A minibinder against an NlpC/P60 domain-containing protein

An arginine in a proline-flanked loop marked the binding site on this target, an NlpC/P60 domain-containing protein from Pseudonocardiaceae. Nearby, a short helix presented an aspartate among nonpolar side chains. Every structure and binding effect described here was predicted by computation, and none was measured.

Target sequence: MPFEITRTEVLLRAASWVDVPYSQTAFHTNRHGTYRTDCSGFVSMAFGLPDVPRGGLNTVDLIAVSTPIGKDELLPADVLIDPTGDRTTRHVVLFERWADAERTHYLGREQCGSLGTVRRTLVYPYGSGQAGYRPYRLNHVRDLDHVLVGTTEQDF

Starting binder, 66 residues: MIFNGDDEDPEELKEDLASLAEILLRMRRWMRRRGGASAESRRRARRTGRHILERMRYLLRKLREQ

Predicted structure:
Amino acid sequence: MPFEITRTEVLLRAASWVDVPYSQTAFHTNRHGTYRTDCSGFVSMAFGLPDVPRGGLNTVDLIAVSTPIGKDELLPADVLIDPTGDRTTRHVVLFERWADAERTHYLGREQCGSLGTVRRTLVYPYGSGQAGYRPYRLNHVRDLDHVLVGTTEQDF
Amino acid sequence: MIFNGDDEDPEELKEDLASLAEILLRMRRWMRRRGGASAESRRRARRTGRHILERMRYLLRKLREQ
């Protein structure tokens, strides 16, 4: 940031982390920068947010740079955020696409405490449908590039 | 839209403030570029700036309470 980023660029950056172990205090360095290896560090990396001084924003601060959206407004490179509680309960997941027509499951990408970097099918809004999660759109994402109409698994 | 109600380590609060300030500065530089921002992008940037300032005011209050 503060440059606008395309949804395609977000998803490509997100895919650049492969099997990175989770830690709230460790960092991962690649061509995109040096970010914390927790959930919000990964999302900060995907969206090109500053990696200094702390390797990305925390989950609550991500909301300050986002706009809440409706479930039916979700597009590739939007996020689901649960900001409640503390650093052990807060989480953020990158939304890639719906997995079913009824929109009960989605393909998400996240840095997860038990698995590290993972791309998996999740129950909307997360796990067992936990109510604290809400969909958000980061404000510097260009909506005109949401024409990722070929954003099936083949297009990444 | 401020959800952090827990007491925080003063050093982490300062780092949060610095991160938010950096985003605000980059966003303001970007908005000043000729031909760099559509009307919609400028509206999003102004909204974002307001939310960042609200978050920073909250963090400053928390830091002063330390």

The binder lay across the site with two helices. The first met that arginine, Arg54, along with target Pro50 and Pro53, and the second covered target Val60, Asp61, Ala64 and Val65. Each step mutated the parent sequence, the best design up to that point, and was compared with it.

The first step changed binder Phe3, a loop residue resting on target Ile63 and Pro83, to Tyr. For this variant, predicted binding persisted essentially unchanged, and the parent sequence stayed. The tyrosine lay against target Asp86 instead, apparently an even trade.

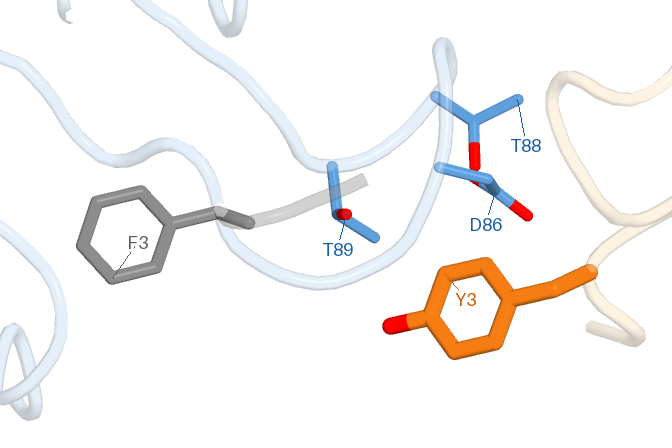
Binder Phe3 to Tyr near target Asp86, Thr88 and Thr89, with the old binder laid onto the new pose, the old side chain gray, the new one orange and target residues blue. Here and below, any dashes link polar atoms that lie close in one sampled model; the description keeps to bonds found in a majority of the models.

Binder Trp30, which covered target Phe3 and Glu4 from the first helix, was changed to Ser. The mutation seemed neutral for modelled binding and was not kept. Serine only grazed target Phe3, but binder Ile23 now reached that ring, perhaps compensating.

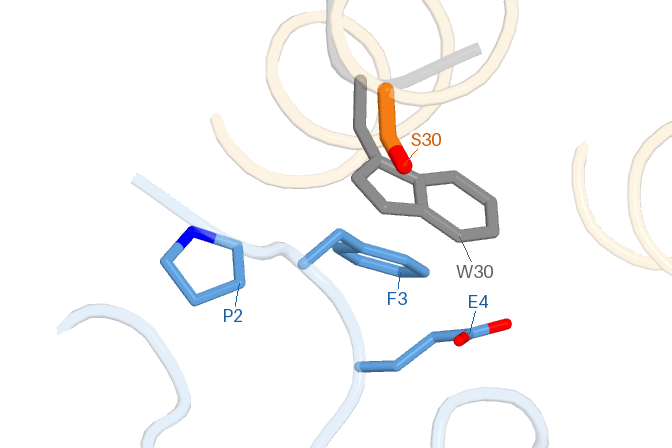
Binder Trp30 to Ser, with target Pro2, Phe3 and Glu4.

The same Trp30 was next changed to Asn. Here the prediction was that binding deteriorated. Asparagine retained target Phe3 and lost Glu4. Since serine had touched even less without penalty, these contacts did not explain the decline.

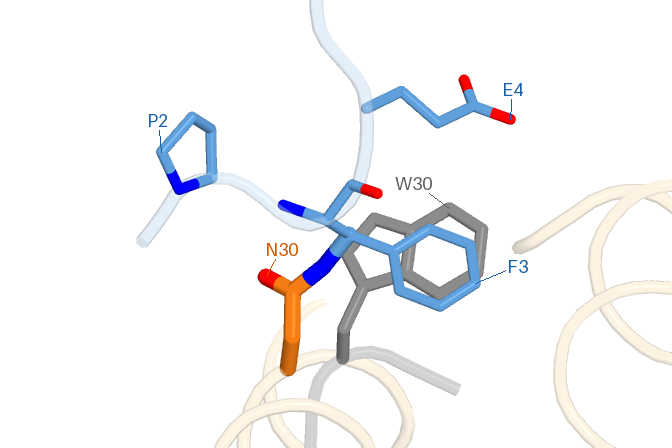
Binder Trp30 to Asn, with target Pro2, Phe3 and Glu4.

Binder Glu12 to Lys altered a first-helix residue that had a salt bridge with target Arg87 and a backbone hydrogen bond to Arg54. In this variant, the binder's computed hold was far weaker. No reliable pose emerged, plausibly because a positive side chain was repelled by the two arginines.

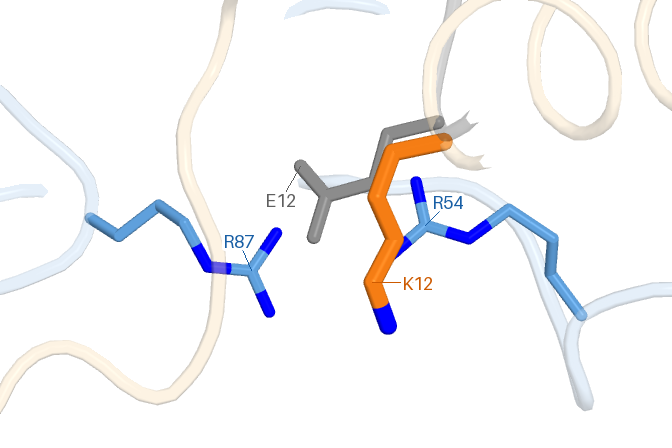
Binder Glu12 to Lys, with target Arg54 and Arg87.

Binder Trp30 to Arg returned to the position over target Phe3 and Glu4. For this variant, predicted binding deteriorated sharply. The binder could not be placed with confidence, leaving no contacts to interpret. Given the serine result, the long cationic chain was a likelier cause than loss of the indole.

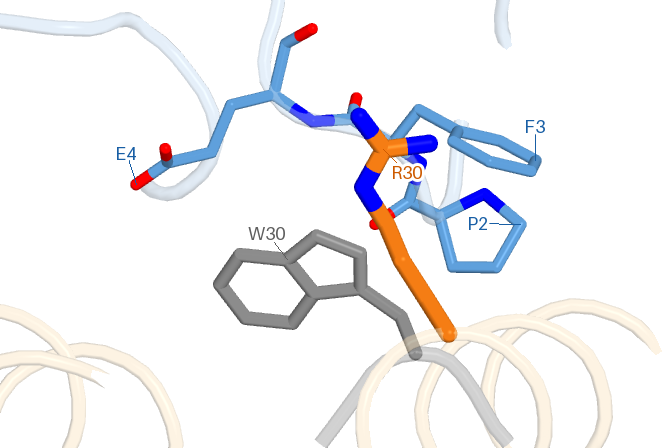
Binder Trp30 to Arg, laid onto the earlier design's pose, with target Pro2, Phe3 and Glu4.

Binder Asn4, a loop residue with no lasting target contact, was changed to Tyr. The mutation seemed to help modelled binding and entered the parent sequence. The ring settled on target Val60, Pro83 and Thr84, while binder Met1 gained target Ala64. Burial of this largely nonpolar patch probably supplied the benefit.

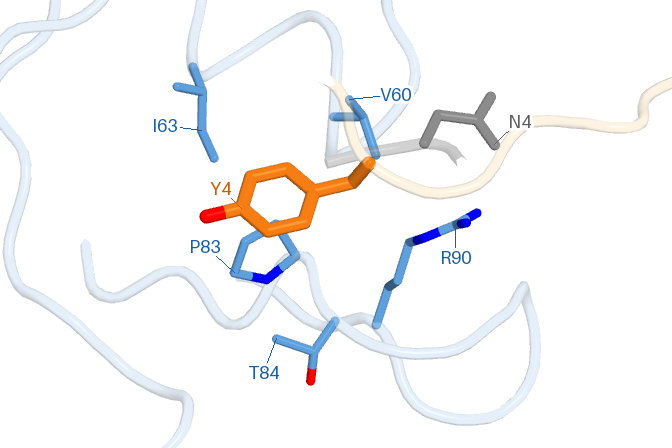
Binder Asn4 to Tyr, with target Val60, Ile63, Pro83, Thr84 and Arg90.

Binder Asp16 to Ser replaced a first-helix carboxylate that paired with target Arg54, hydrogen-bonded to Asn58 and sat near Asp61. The computed result was that binding improved, and serine was carried forward. Its hydroxyl bonded to both target Asn58 and Asp61, and binder Tyr4 gained target Ile63. Turning a repulsion between acids into a hydrogen bond apparently outweighed the lost salt bridge.

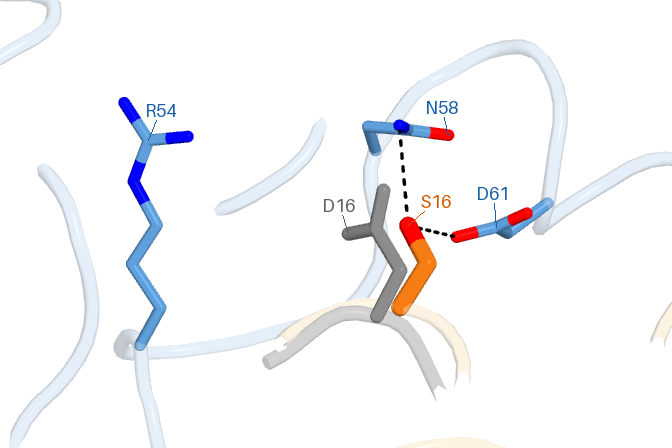
Binder Asp16 to Ser, with target Arg54, Asn58 and Asp61.

One step combined binder Gly35 to Leu, in a loop without steady target contact, and Leu59 to Phe, where the second helix brushed target Asp61. In this variant, the predicted hold was far weaker. Leu35 found no partner, and Phe59 only skimmed target Val60 and Asp61. Binder Glu12 switched from target Arg87 to Arg90, while binder Ala18 and Arg55 lost target Pro53 and Val60, respectively. The loop may have needed glycine's flexibility, but neither mutation was tested alone.

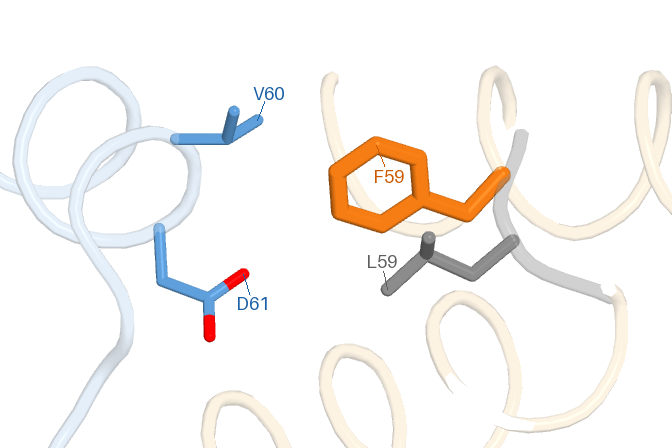
Binder Leu59 to Phe, with target Val60 and Asp61.

Binder Ser19 to Asn and Arg26 to Trp came together in the first helix. The serine had lightly touched the target loop between Pro50 and Leu57, and the arginine had leaned on Pro50. For this variant, binding was expected to deteriorate. Asn19 bonded to the backbone of target Gly56, and Trp26 covered target Phe3, Leu49 and Pro50. However, the pose shifted, binder Ser16 lost its bond to target Asn58, and binder Thr48 lost its packing against target Asn139, losses that may have outweighed the gains.

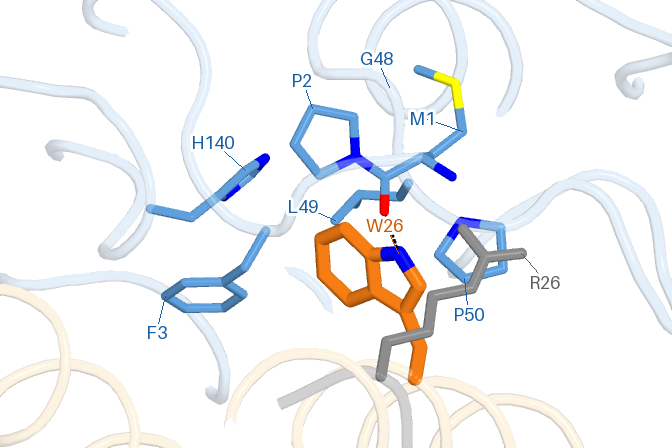
Binder Arg26 to Trp, with target residues including Phe3, Leu49 and Pro50.

Binder Ile23, seated on target Pro50 and Leu57, was changed to Gly. The mutation seemed to hurt computed binding. Glycine scarcely reached target Met1 and Pro50, and binder Thr48 again lost packing against target Asn139. Gains elsewhere, including a salt bridge from binder Arg26 to target Asp51, presumably could not repay the missing nonpolar bulk and a more flexible first helix.

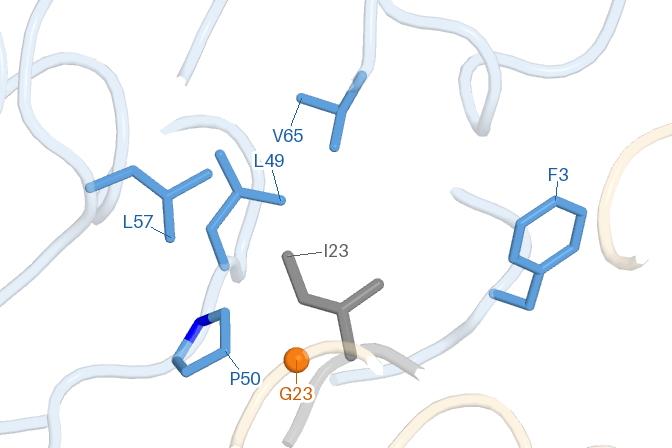
Binder Ile23 to Gly, with target Phe3, Leu49, Pro50, Leu57 and Val65.

Binder Ser19, in glancing contact with the target loop, was then changed to Phe. The upshot was that predicted binding deteriorated. The ring touched the whole stretch from target Pro50 to Leu57, so more contact was no guarantee of benefit. It may have crowded the loop or buried backbone groups without offering hydrogen bonds.

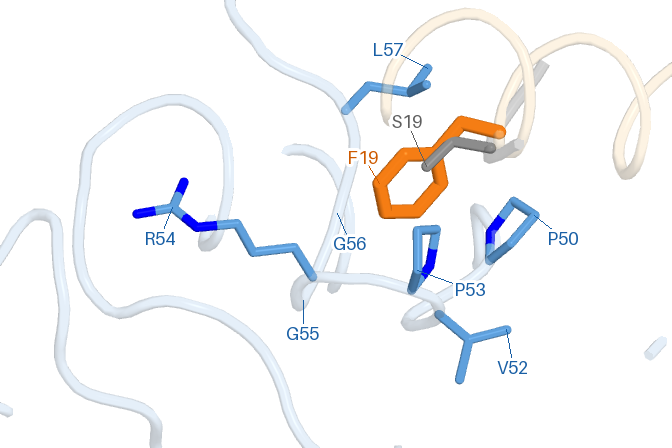
Binder Ser19 to Phe, with target Pro50 and Val52 through Leu57.

Binder Tyr4 to Asn was paired with Ser19 to Asn. The tyrosine had covered target Val60, Ile63 and Pro83, and the serine had bordered the Pro50 loop. In this variant, the modelled hold was weaker. Asn4 had no stable partner, while Asn19 met target Pro53 and Leu57 and bonded to the Gly56 backbone. The earlier gain from Tyr4 alone suggested that its removal was the main cost.

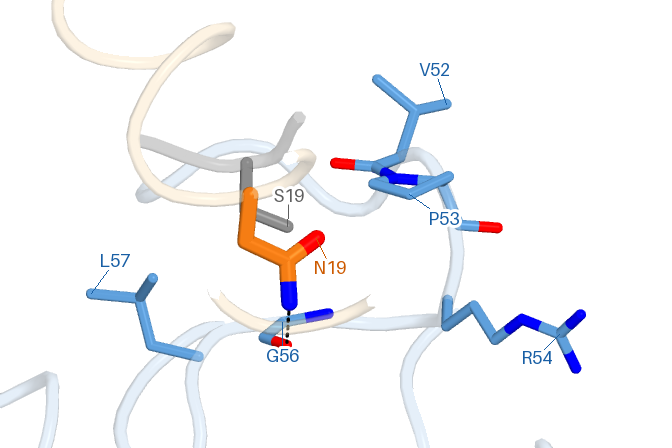
Binder Ser19 to Asn, with target Val52, Pro53, Arg54, Gly56 and Leu57.

Binder Glu15 to Asp accompanied Arg44 to Val. The glutamate, in the first helix, had lain against target Pro53 and formed a salt bridge with Arg54. The arginine, in the second, had paired with target Glu4 and bonded to the Asn139 backbone. The prediction was that binding improved, and both mutations joined the parent sequence. Asp15 preserved the glutamate's contacts, Val44 rested on target Asn139, and binder Arg47 gained a hydrogen bond to target Thr67. Shorter side chains may have cost less to immobilize, although neither mutation could be credited separately.

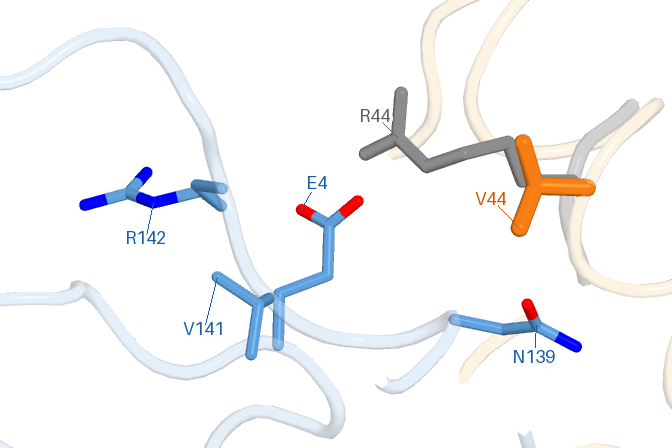
Binder Arg44 to Val, with target Glu4, Asn139, Val141 and Arg142.

Binder Ser19, still grazing target Pro50, Val52, Pro53 and Leu57, was changed to Asn alone. For this variant, computed binding stayed about the same, and the parent sequence stood. The amide bonded to the backbone of target Pro50 and Val52 and pressed against Pro53 and Leu57, which binder Leu20 also reached. The new bonds perhaps only repaid the cost of stripping water from the amide.

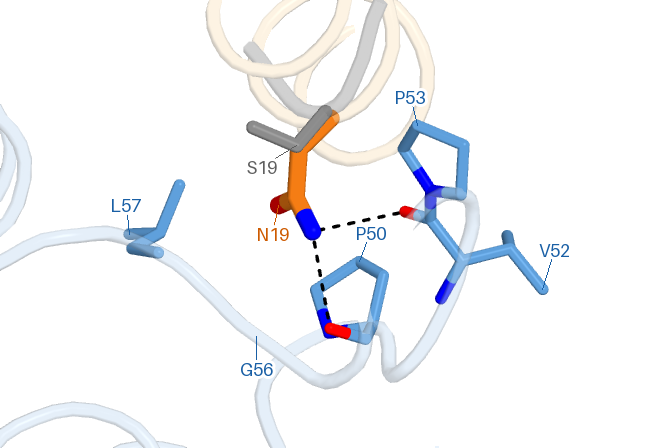
Binder Ser19 to Asn, with target Pro50, Val52, Pro53, Gly56 and Leu57.

Binder Arg26, lying on target Pro50, was changed to Trp alone. The mutation seemed neutral for predicted binding and was not adopted. Tryptophan bonded to the backbone of target Met1 and met Phe3, Leu49, Pro50 and His140, while binder Ile23 gained target Leu49. The pose shifted, however, parting binder Asp15 from target Pro53 and breaking the bond from binder Ser16 to target Asn58, which probably offset the gains.

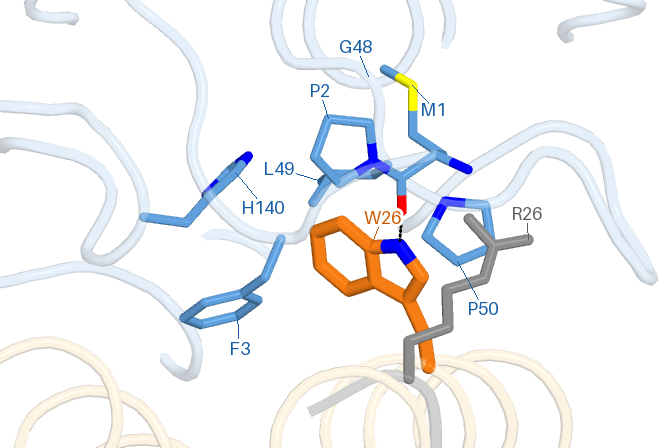
Binder Arg26 to Trp, with target residues including Met1, Phe3, Leu49, Pro50 and His140.

Binder Arg55 to Tyr replaced a second-helix residue that lay across target Val60 and Ala64 and formed a salt bridge with Asp61. In this variant, the expected hold was about unchanged, and arginine stayed. Tyrosine covered the same surface and hydrogen-bonded to target Asp61, although binder Leu20 lost contact there. Either side chain apparently supplied a nonpolar body with a suitable polar tip.

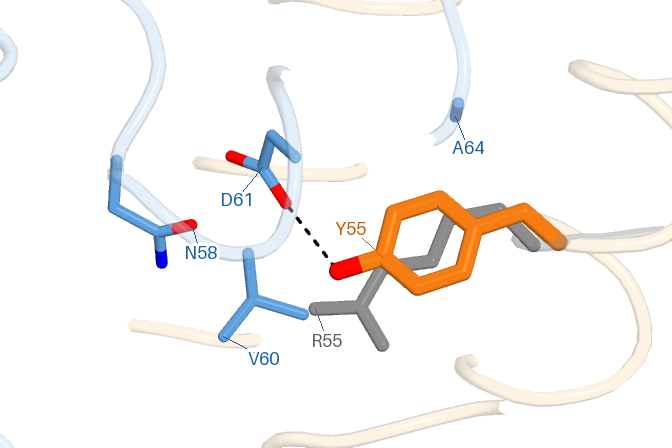
Binder Arg55 to Tyr, with target Asn58, Val60, Asp61 and Ala64.

The best design carried Asn4 to Tyr, Glu15 to Asp, Asp16 to Ser and Arg44 to Val. It was predicted to bind far better than the start, with a confidently modelled interface.

Final sequence: MIFYGDDEDPEELKDSLASLAEILLRMRRWMRRRGGASAESRRVARRTGRHILERMRYLLRKLREQ

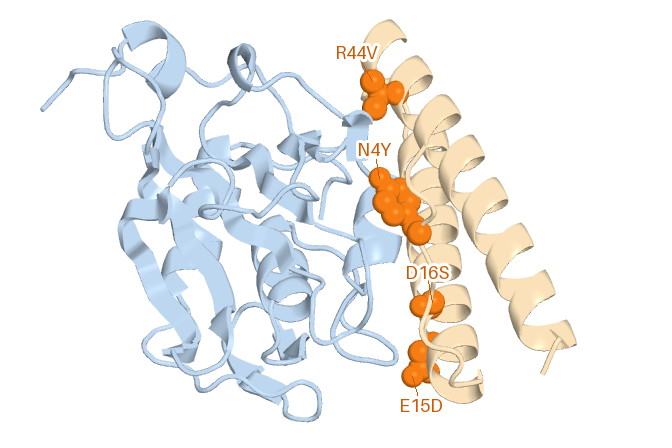
The whole final complex, with the target pale blue, the binder pale orange and side chains that differ from the start as orange spheres.

The predictions favored acidic binder residues at positions 7, 12 and 15, facing the target's cluster of Arg54, Arg87 and Arg90, but a small neutral hydroxyl at 16, beside target Asn58 and Asp61. They favored an aromatic ring at binder position 4, over target Val60 and Pro83, and nonpolar bulk at 23, against target Pro50 and Leu57. On the binder's second helix, Thr48 and Ile52 covered target Val65, position 55 accepted Arg or Tyr, and Val44 was favored in company with Asp15. The binder changes to avoid were Lys at 12, Phe at 19, Gly at 23, and Asn or Arg at 30, as well as Leu35 with Phe59 and Asn19 with Trp26. Enlarging the side chains that faced the target's Pro50 loop added contacts but no predicted advantage.